The target is a VapB-type antitoxin from Sulfolobaceae: MVKIKIVREWYEILRRIAQNRKISISEIIIEIMTKEEECLNLPFVSSTSFKEINVSINNKYSKAEIEDKIRYFLFCR

The starting antibody Fv, with heavy (HC) and light (LC) chains each numbered sequentially: VH: QVQLQQWGAGLLKPSETLSLTCAVYGGSISKGLWSWIRQPPGKGLEWIGEINHGGNAIYNPSLKSRVTMSVDTSKNQFSLKVSSVTAADTAVYFCARIDFSTRGMAVWGKGTTVTVSS VL: QSVLTQPPSASGTPGQRVSISCSGSSSNIGSRTVWWYQQLPGTAPKLLIFFDKKRPSGVPDRFSGSKSGTSASLAISGLRSEDEADYYCAASDRYSDAMVFGTGTKVTVL

Predicted starting complex, target first:
């Protein structure tokens, strides 16, 4: 289990995707970390509001790497 | 290994539009993010912007009103235009590839010197 | 425009350790990761450090990065004559997602 902070708007998007795919938020994040080229190209959003979550992911990934891959998946940036 | 080749007009008059092109070899433009950076003589690096293969770009806020980047996926190329140039736009211009593993500018073109006459 | 502030120069003799600071803000270094670039005279920059402290393949481990609060640091241990170059930090801004480079540091080997 790795504890990570995600921009709240990013978390809400991921939560909706997880609900639509009938999988957990942790499972969506695991897929993002393994699929390097897929991205949704959504309009960029960000804020100072964060959601803290526990993820069953390989601890070789830093918080910064996880955040970066989530950003790319959502925004293609 | 990905390599970048860049070209464009090197001498401009004030008010003209700077136009530069960067071709991608040894890889696909769909596999990465693509950036332009400039460096005035004797000065530091200034990021201009970044574009993905779908044509969505983000620009340095201080340059945003004058800058347009584009991608031509059929030619495996991306381009920069800077409108209404002045002497302040005199610089070496670099294109660069942002790879997914480092999210940094891991491959750079050799640079194109652009001079805006007085 | 946001700027990451670096000392204009740093120097050392062969074998010494040199450190370069990079001072930013809560919206960039304080919230996002830091990259370091090396620019040898007359050449394009080269990626030296990514994600605060990771080295790309081929970068010797005598180059190390660190970060604390809104500041980052690059250290060069075992200084060699080929390390004479300009060094730039970089980070993105959390609100605009725009990249910003540091002001640059010229490292001289005495």
């Amino acid at each position: 289990m790795v504890k990570i902070k995600i921009v709240r708007e990013w978390y809400e998007i991921l939560r909706r995707i997880a609900q639509n795919r009938k999988i957990s938020i942790s499972e969506i994040i695991i897929e993002i970390m393994t699929k390097e080229e897929e991205c949704l190209n959504l309009p960029f959003v960000s804020s100072t509001s964060f959601k803290e979550i526990n993820v069953s992911i390989n601890n070789k990934y830093s918080k910064a790497e996880i955040e970066d891959k989530i950003r790319y998946f959502l925004f293609c940036r | 290994q990905v390599q970048l080749q860049q070209w464009g007009a090197g001498l401009l008059k004030p008010s003209e539009t700077l136009s530069l092109t960067c071709a991608v070899y040894g890889g696909s433009i769909s596999k990465g993010l693509w950036s332009w950076i400039r460096q005035p003589p004797g000065k530091g690096l200034e990021w201009i912007g970044e574009i993905n293969h779908g044509g969505n770009a983000i620009y340095n806020p201080s340059l945003k009103s004058r800058v347009t980047m584009s991608v031509d996926t059929s030619k495996n190329q991306f381009s920069l235009k800077v409108s209404s140039v002045t002497a302040a736009d005199t610089a070496v211009y670099f294109c660069a590839r942002i790879d997914f593993s480092t999210r940094g500018m891991a491959v750079w073109g050799k640079g194109t010197t652009v001079t805006v006459s007085s | 425009q946001s700027v990451l502030t670096q000392p204009p120069s740093a120097s050392g003799t062969p074998g010494q350790r040199v450190s370069i600071s990079c001072s930013g803000s809560s919206s960039n270094i304080g919230s996002r990761t830091v990259w370091w670039y090396q620019q040898l005279p007359g050449t394009a920059p080269k990626l030296l450090i990514f994600f605060d402290k990771k080295r790309p393949s081929g970068v010797p481990d005598r180059f190390s990065g660190s970060k604390s609060g809104t500041s980052a640091s690059l250290a060069i241990s075992g200084l060699r004559s080929e390390d004479e170059a300009d060094y730039y930090c970089a980070a993105s801004d959390r609100y605009s997602d725009a990249m910003v480079f540091g002001t640059g540091t010229k490292v001289t080997v005495l």

Every structure and outcome here is a computed prediction, not a laboratory measurement.

Say we engineer HC K31->R into the binder. Gain, loss, or no real change in predicted binding? No real change. The CDR-H1 lysine only grazes target E37, whereas arginine forms a salt bridge with it. The new charge pair brings no clear benefit, so the starting design remains the incumbent, the best so far.

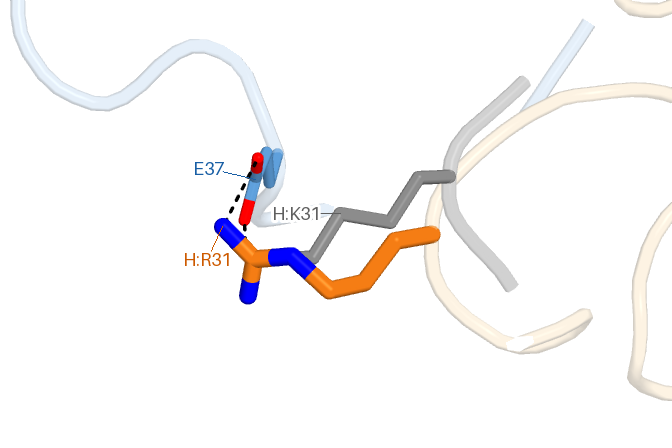
HC K31->R beside target E37, with the old side chain gray, the new one orange and the target blue. These views use one predicted model apiece and draw its polar contacts as dashes; some don't hold up in repeat predictions, and the text doesn't count them.

How would you describe the impact of HC R103->N on binding? Positive, by prediction. This CDR-H3 arginine pairs with target D68 and hydrogen-bonds to the R77 backbone, but sits near positive R71. Asparagine bonds to the backbone of target D68 and rests against Y72. The pose shifts, HC E50 pairs with target R71, and some packing on target R77 disappears. Relief of charge repulsion may contribute in this setting. The substitution is kept.

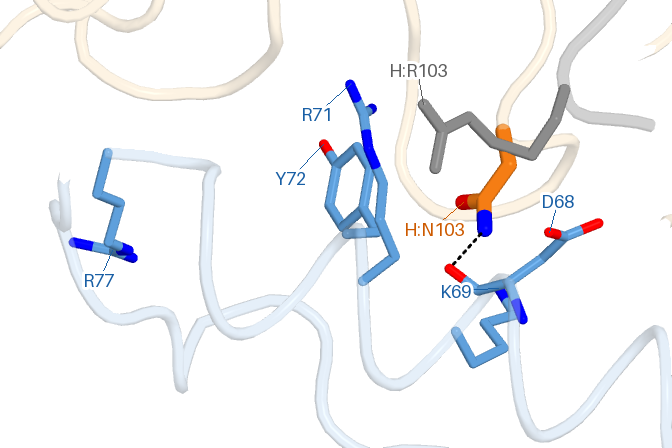
HC R103->N among target D68, K69, R71, Y72 and R77.

Does the LC R94->G design lose predicted affinity for the target? Yes, a great deal. In the incumbent, this CDR-L3 arginine lies against target F50 and forms a salt bridge with E67, though it is also near positive K5. Glycine has no side chain for either job and may loosen the loop. The complex cannot be modelled reliably, and arginine stays.

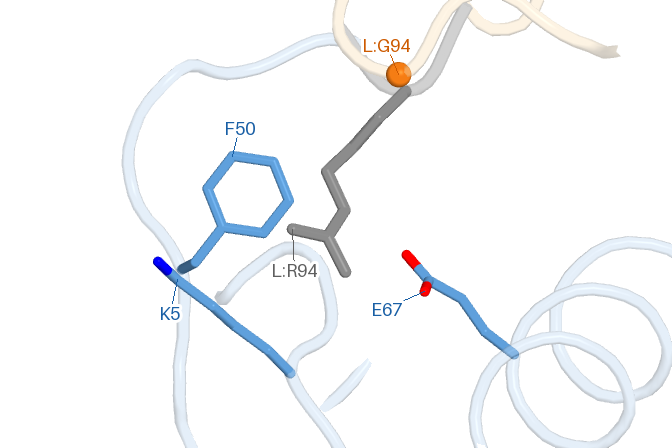
LC R94->G, overlaid on the earlier pose, with target K5, F50 and E67.

Would the LC T33->A design bind better or worse than the incumbent? Better, the prediction says. The CDR-L1 threonine contacts target A64, E65 and D68 and hydrogen-bonds to D68, while alanine merely brushes A64. However, LC W35 and LC F51 now settle against target D68, suggesting that the smaller residue makes room for its aromatic neighbours. Alanine is carried forward.

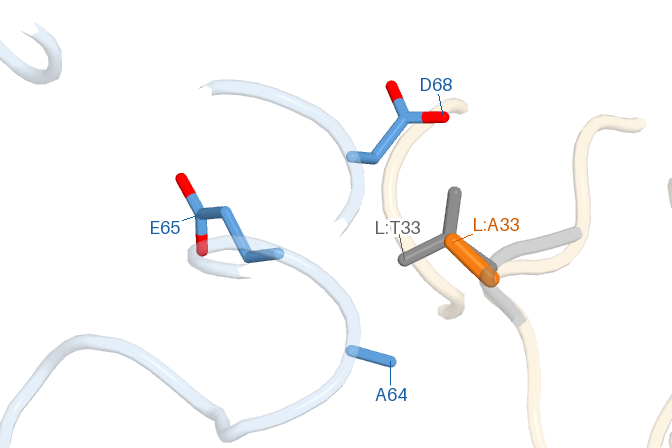
LC T33->A beside target A64, E65 and D68.

Would HC S30->T + LC R94->L help or hurt the modelled interaction? Hurt, badly. Either residue at HC 30, in CDR-H1, only skims target R77. Leucine at LC 94 still meets target F50, but gives up the E67 salt bridge and a hydrogen bond to the K5 backbone. Hydrophobic contact alone seems insufficient, although the two substitutions are not tested separately. Neither is kept.

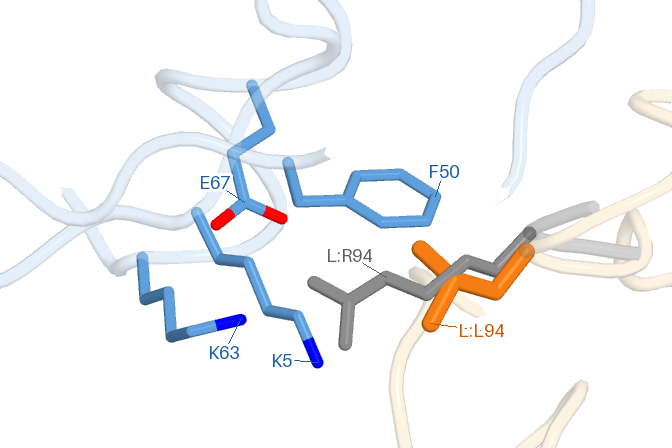
LC R94->L with target K5, F50, K63 and E67.

Does HC S101->R cost us anything in binding? No, predicted binding holds. The CDR-H3 serine hardly reaches target K69, while arginine hydrogen-bonds to it through its own backbone. That bond makes no use of the added charge, and the incumbent is unchanged.

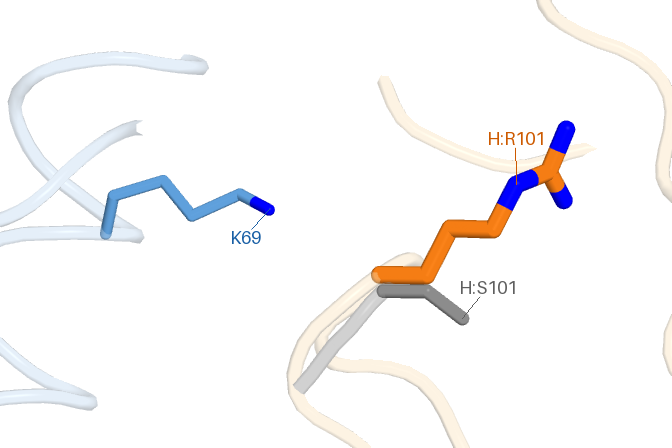
HC S101->R next to target K69.

Say we build in HC F100->N + LC R94->D. Gain, loss, or no real change? A large predicted loss, with no dependable pose. HC F100, in CDR-H3, nestles against target T34, K35, E36 and Y72, a surface asparagine would struggle to cover. Aspartate at LC 94 reverses the charge facing target E67. Either could be responsible, and both are dropped.

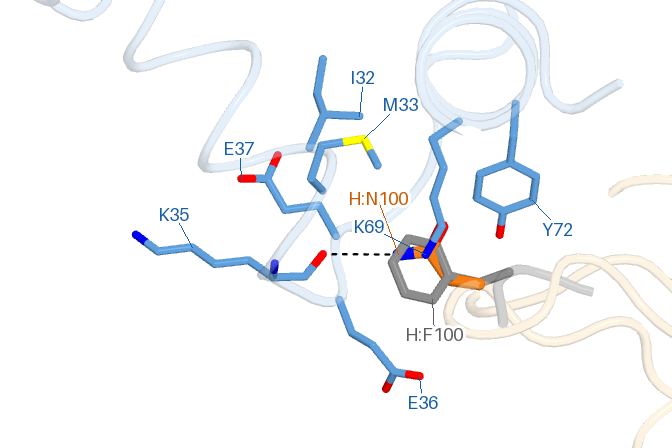
HC F100->N with target residues including K35, E36, E37, K69 and Y72.

How would you describe the impact of LC R32->I on predicted binding? Strongly negative. This CDR-L1 arginine forms a salt bridge with target D68 despite lying near R71. Isoleucine removes both attraction and repulsion, and the binder can no longer be placed with confidence. A long, charged side chain probably suits this polar patch better, and arginine remains.

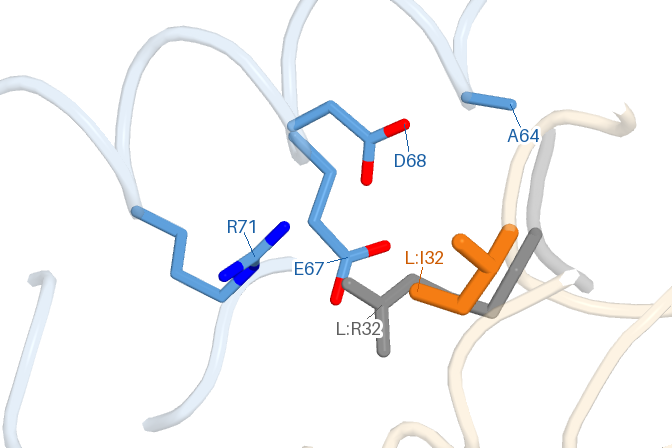
LC R32->I near target A64, E67, D68 and R71.

Does the HC N52->S design lose affinity? Yes, it is predicted to. The CDR-H2 asparagine hydrogen-bonds to target N41 and the backbones of L42 and F75. Serine keeps the N41 bond and contacts target C76, but seems too short to span the same network. The pose moves, adding contacts with target E38 but separating HC E50 from target R71. The incumbent stands.

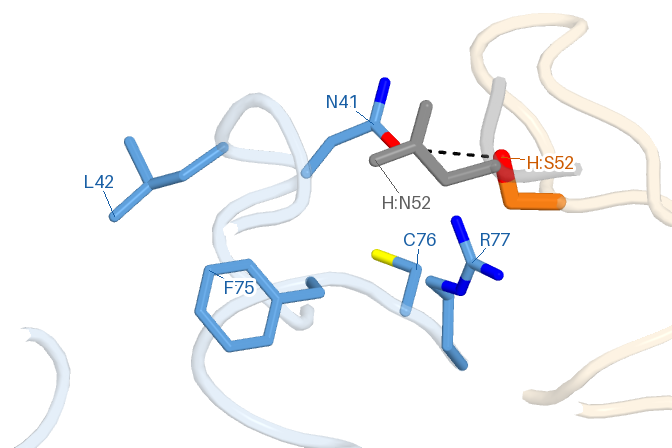
HC N52->S among target N41, L42, F75, C76 and R77.

Would the HC N103->R + LC F51->N design bind better or worse than the incumbent? Far worse, as computed. LC F51, in CDR-L2, covers target E65, D68 and K69, whereas asparagine finds no lasting contact. In a shifted pose, the restored HC arginine trades packing on target D68 and Y72 for a bond to the R77 backbone. Losing the ring is a plausible cause, though not an isolated one. The pair is discarded.

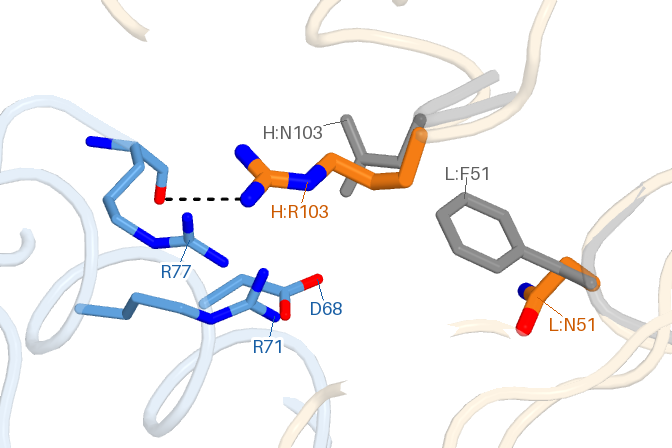
HC N103->R + LC F51->N with target D68, R71 and R77, the earlier binder overlaid on the new pose.

Would HC R97->K + HC N103->E help or hurt the interaction? Hurt severely, according to the prediction, which yields no trustworthy pose. Of these CDR-H3 residues, R97 has only a glancing contact with target E36, while N103 rests on target D68 and Y72. Glutamate might be repelled by D68, but the lysine could also disturb the loop. Neither goes forward.

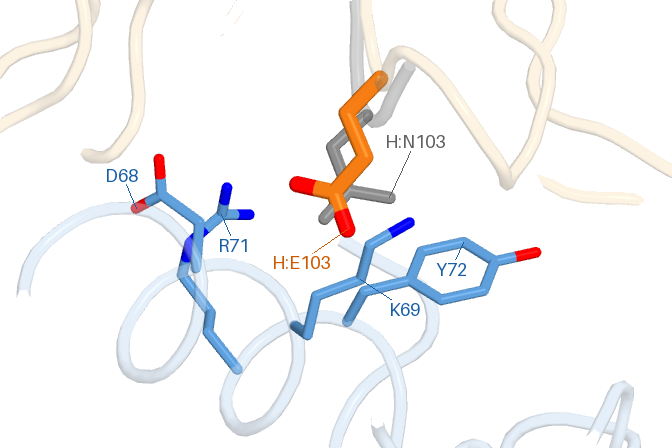
HC N103->E with target D68, K69, R71 and Y72.

Does HC N56->M cost us anything? Yes, modelled binding weakens. The CDR-H2 asparagine fits against target L42, P43 and F75, while methionine, though more hydrophobic, retains only P43. Elsewhere, HC N103 gains a hydrogen bond to target D68, but LC R94 loses its salt bridge with target E67. Fit appears to matter more than greasiness here, and asparagine stays.

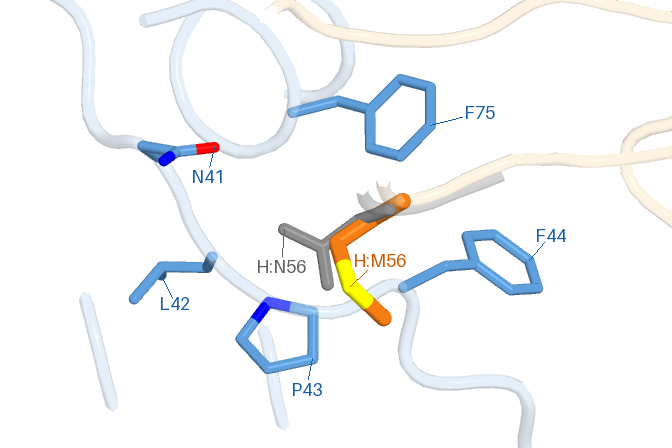
HC N56->M beside target N41, L42, P43, F44 and F75.

Say we introduce LC Y95->T. Gain, loss, or no real change in expected binding? A steep loss. The CDR-L3 tyrosine lies against target T48 and F50, and threonine holds no stable contact. It probably lacks the ring's reach and breadth, so tyrosine is retained.

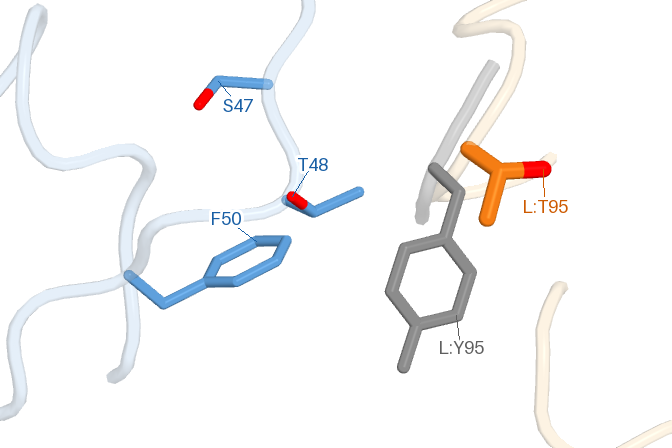
LC Y95->T near target S47, T48 and F50.

How would you describe the impact of LC F51->L + LC S96->N? Very negative for predicted binding. Leucine keeps contact with target E65 but lets go of D68 and K69. LC 96, in CDR-L3, stays peripheral, brushing target F44 before and both F44 and S46 afterwards. This points to the missing ring without proving it, and the incumbent holds.

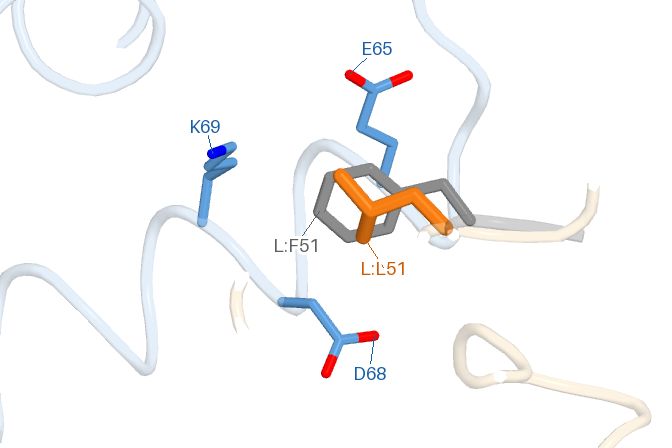
LC F51->L with target E65, D68 and K69.

Does the HC S101->R + HC N103->R design lose affinity? No, it gains predicted affinity and becomes the incumbent. Where serine only grazed target K69, HC R101 bonds to it through the backbone and leans on target E36. HC R103 keeps asparagine's packing on target D68 and Y72, adding a D68 salt bridge and a bond to the R77 backbone, despite nearby R71.

The pose shifts, bringing HC I58 onto target R77 and HC F100 onto target E37, while HC E50 parts from target R71. Since arginine at HC 101 alone is neutral, and asparagine beats arginine at HC 103 in the starting design, the benefit appears to depend on context.

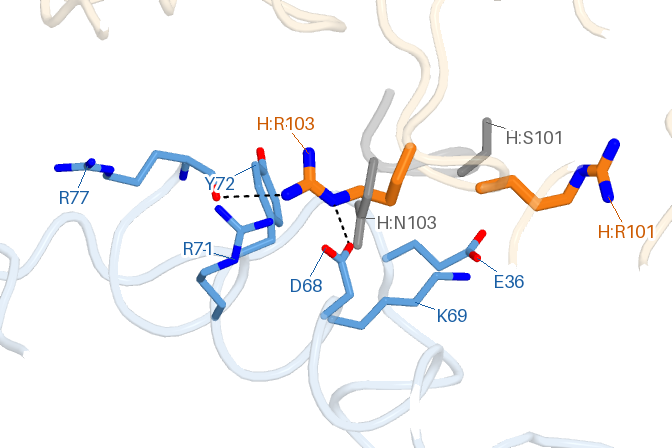
HC S101->R + HC N103->R among target E36, D68, K69, R71, Y72 and R77.

Would the HC K31->Y + LC F51->R design bind better or worse than the incumbent? Much worse in the prediction, with no reliable placement. HC K31 now forms a salt bridge with target E37, which tyrosine cannot replace. Arginine at LC 51 removes the ring spanning target E65, D68 and K69. Their separate effects are unknown, and neither is adopted.

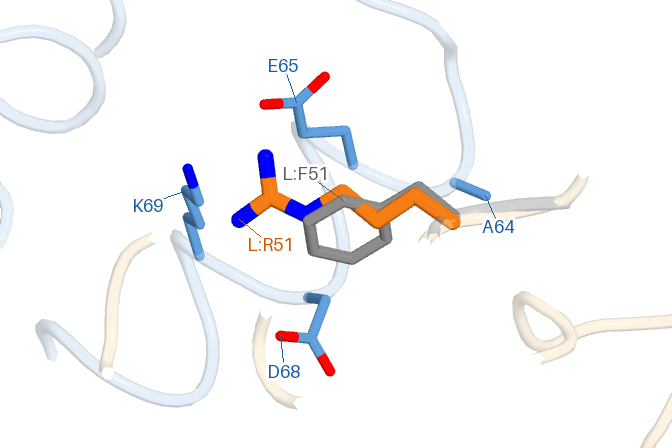
LC F51->R, overlaid on the earlier pose, with target A64, E65, D68 and K69.

The best design overall carries HC S101->R + LC T33->A, with HC 103 back at arginine, and is predicted to bind far better than the start: VH: QVQLQQWGAGLLKPSETLSLTCAVYGGSISKGLWSWIRQPPGKGLEWIGEINHGGNAIYNPSLKSRVTMSVDTSKNQFSLKVSSVTAADTAVYFCARIDFRTRGMAVWGKGTTVTVSS VL: QSVLTQPPSASGTPGQRVSISCSGSSSNIGSRAVWWYQQLPGTAPKLLIFFDKKRPSGVPDRFSGSKSGTSASLAISGLRSEDEADYYCAASDRYSDAMVFGTGTKVTVL

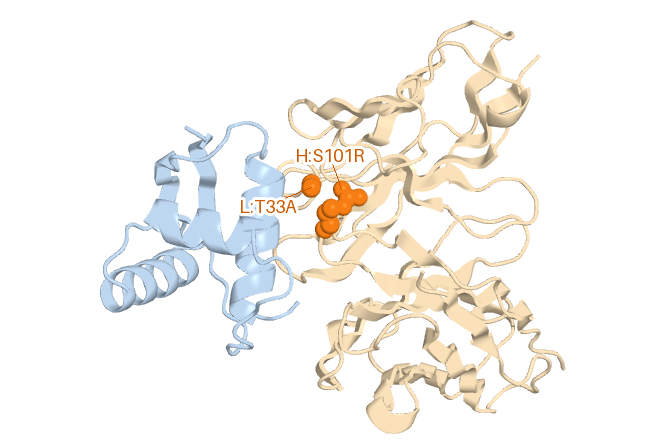
The final complex, with the target pale blue, the binder pale orange and side chains that differ from the start as orange spheres.

The predictions favor a binder that lays aromatic rings on the target's charged helical surface and surrounds them with charged partners. LC F51 covers target E65, D68 and K69, while HC F100 spans target Y72 and the loop residues E36 and E37. Salt bridges join HC K31 to target E37, HC R103 to target D68, LC K54 to target E65, and LC D97 to target R71 and R77. HC L33 and HC I58 add hydrophobic packing on target R77.

Single substitutions support arginine at LC 32 and LC 94, tyrosine at LC 95, asparagine at HC 52 and HC 56, and a small alanine at LC 33. Arginines at HC 101 and HC 103 are favored together. The predictions discourage stripping the light chain's contact arginines or shrinking LC Y95. On the weaker evidence of paired substitutions, they also disfavor replacing the rings at LC 51 and HC 100, or placing acidic side chains opposite target E67 and D68.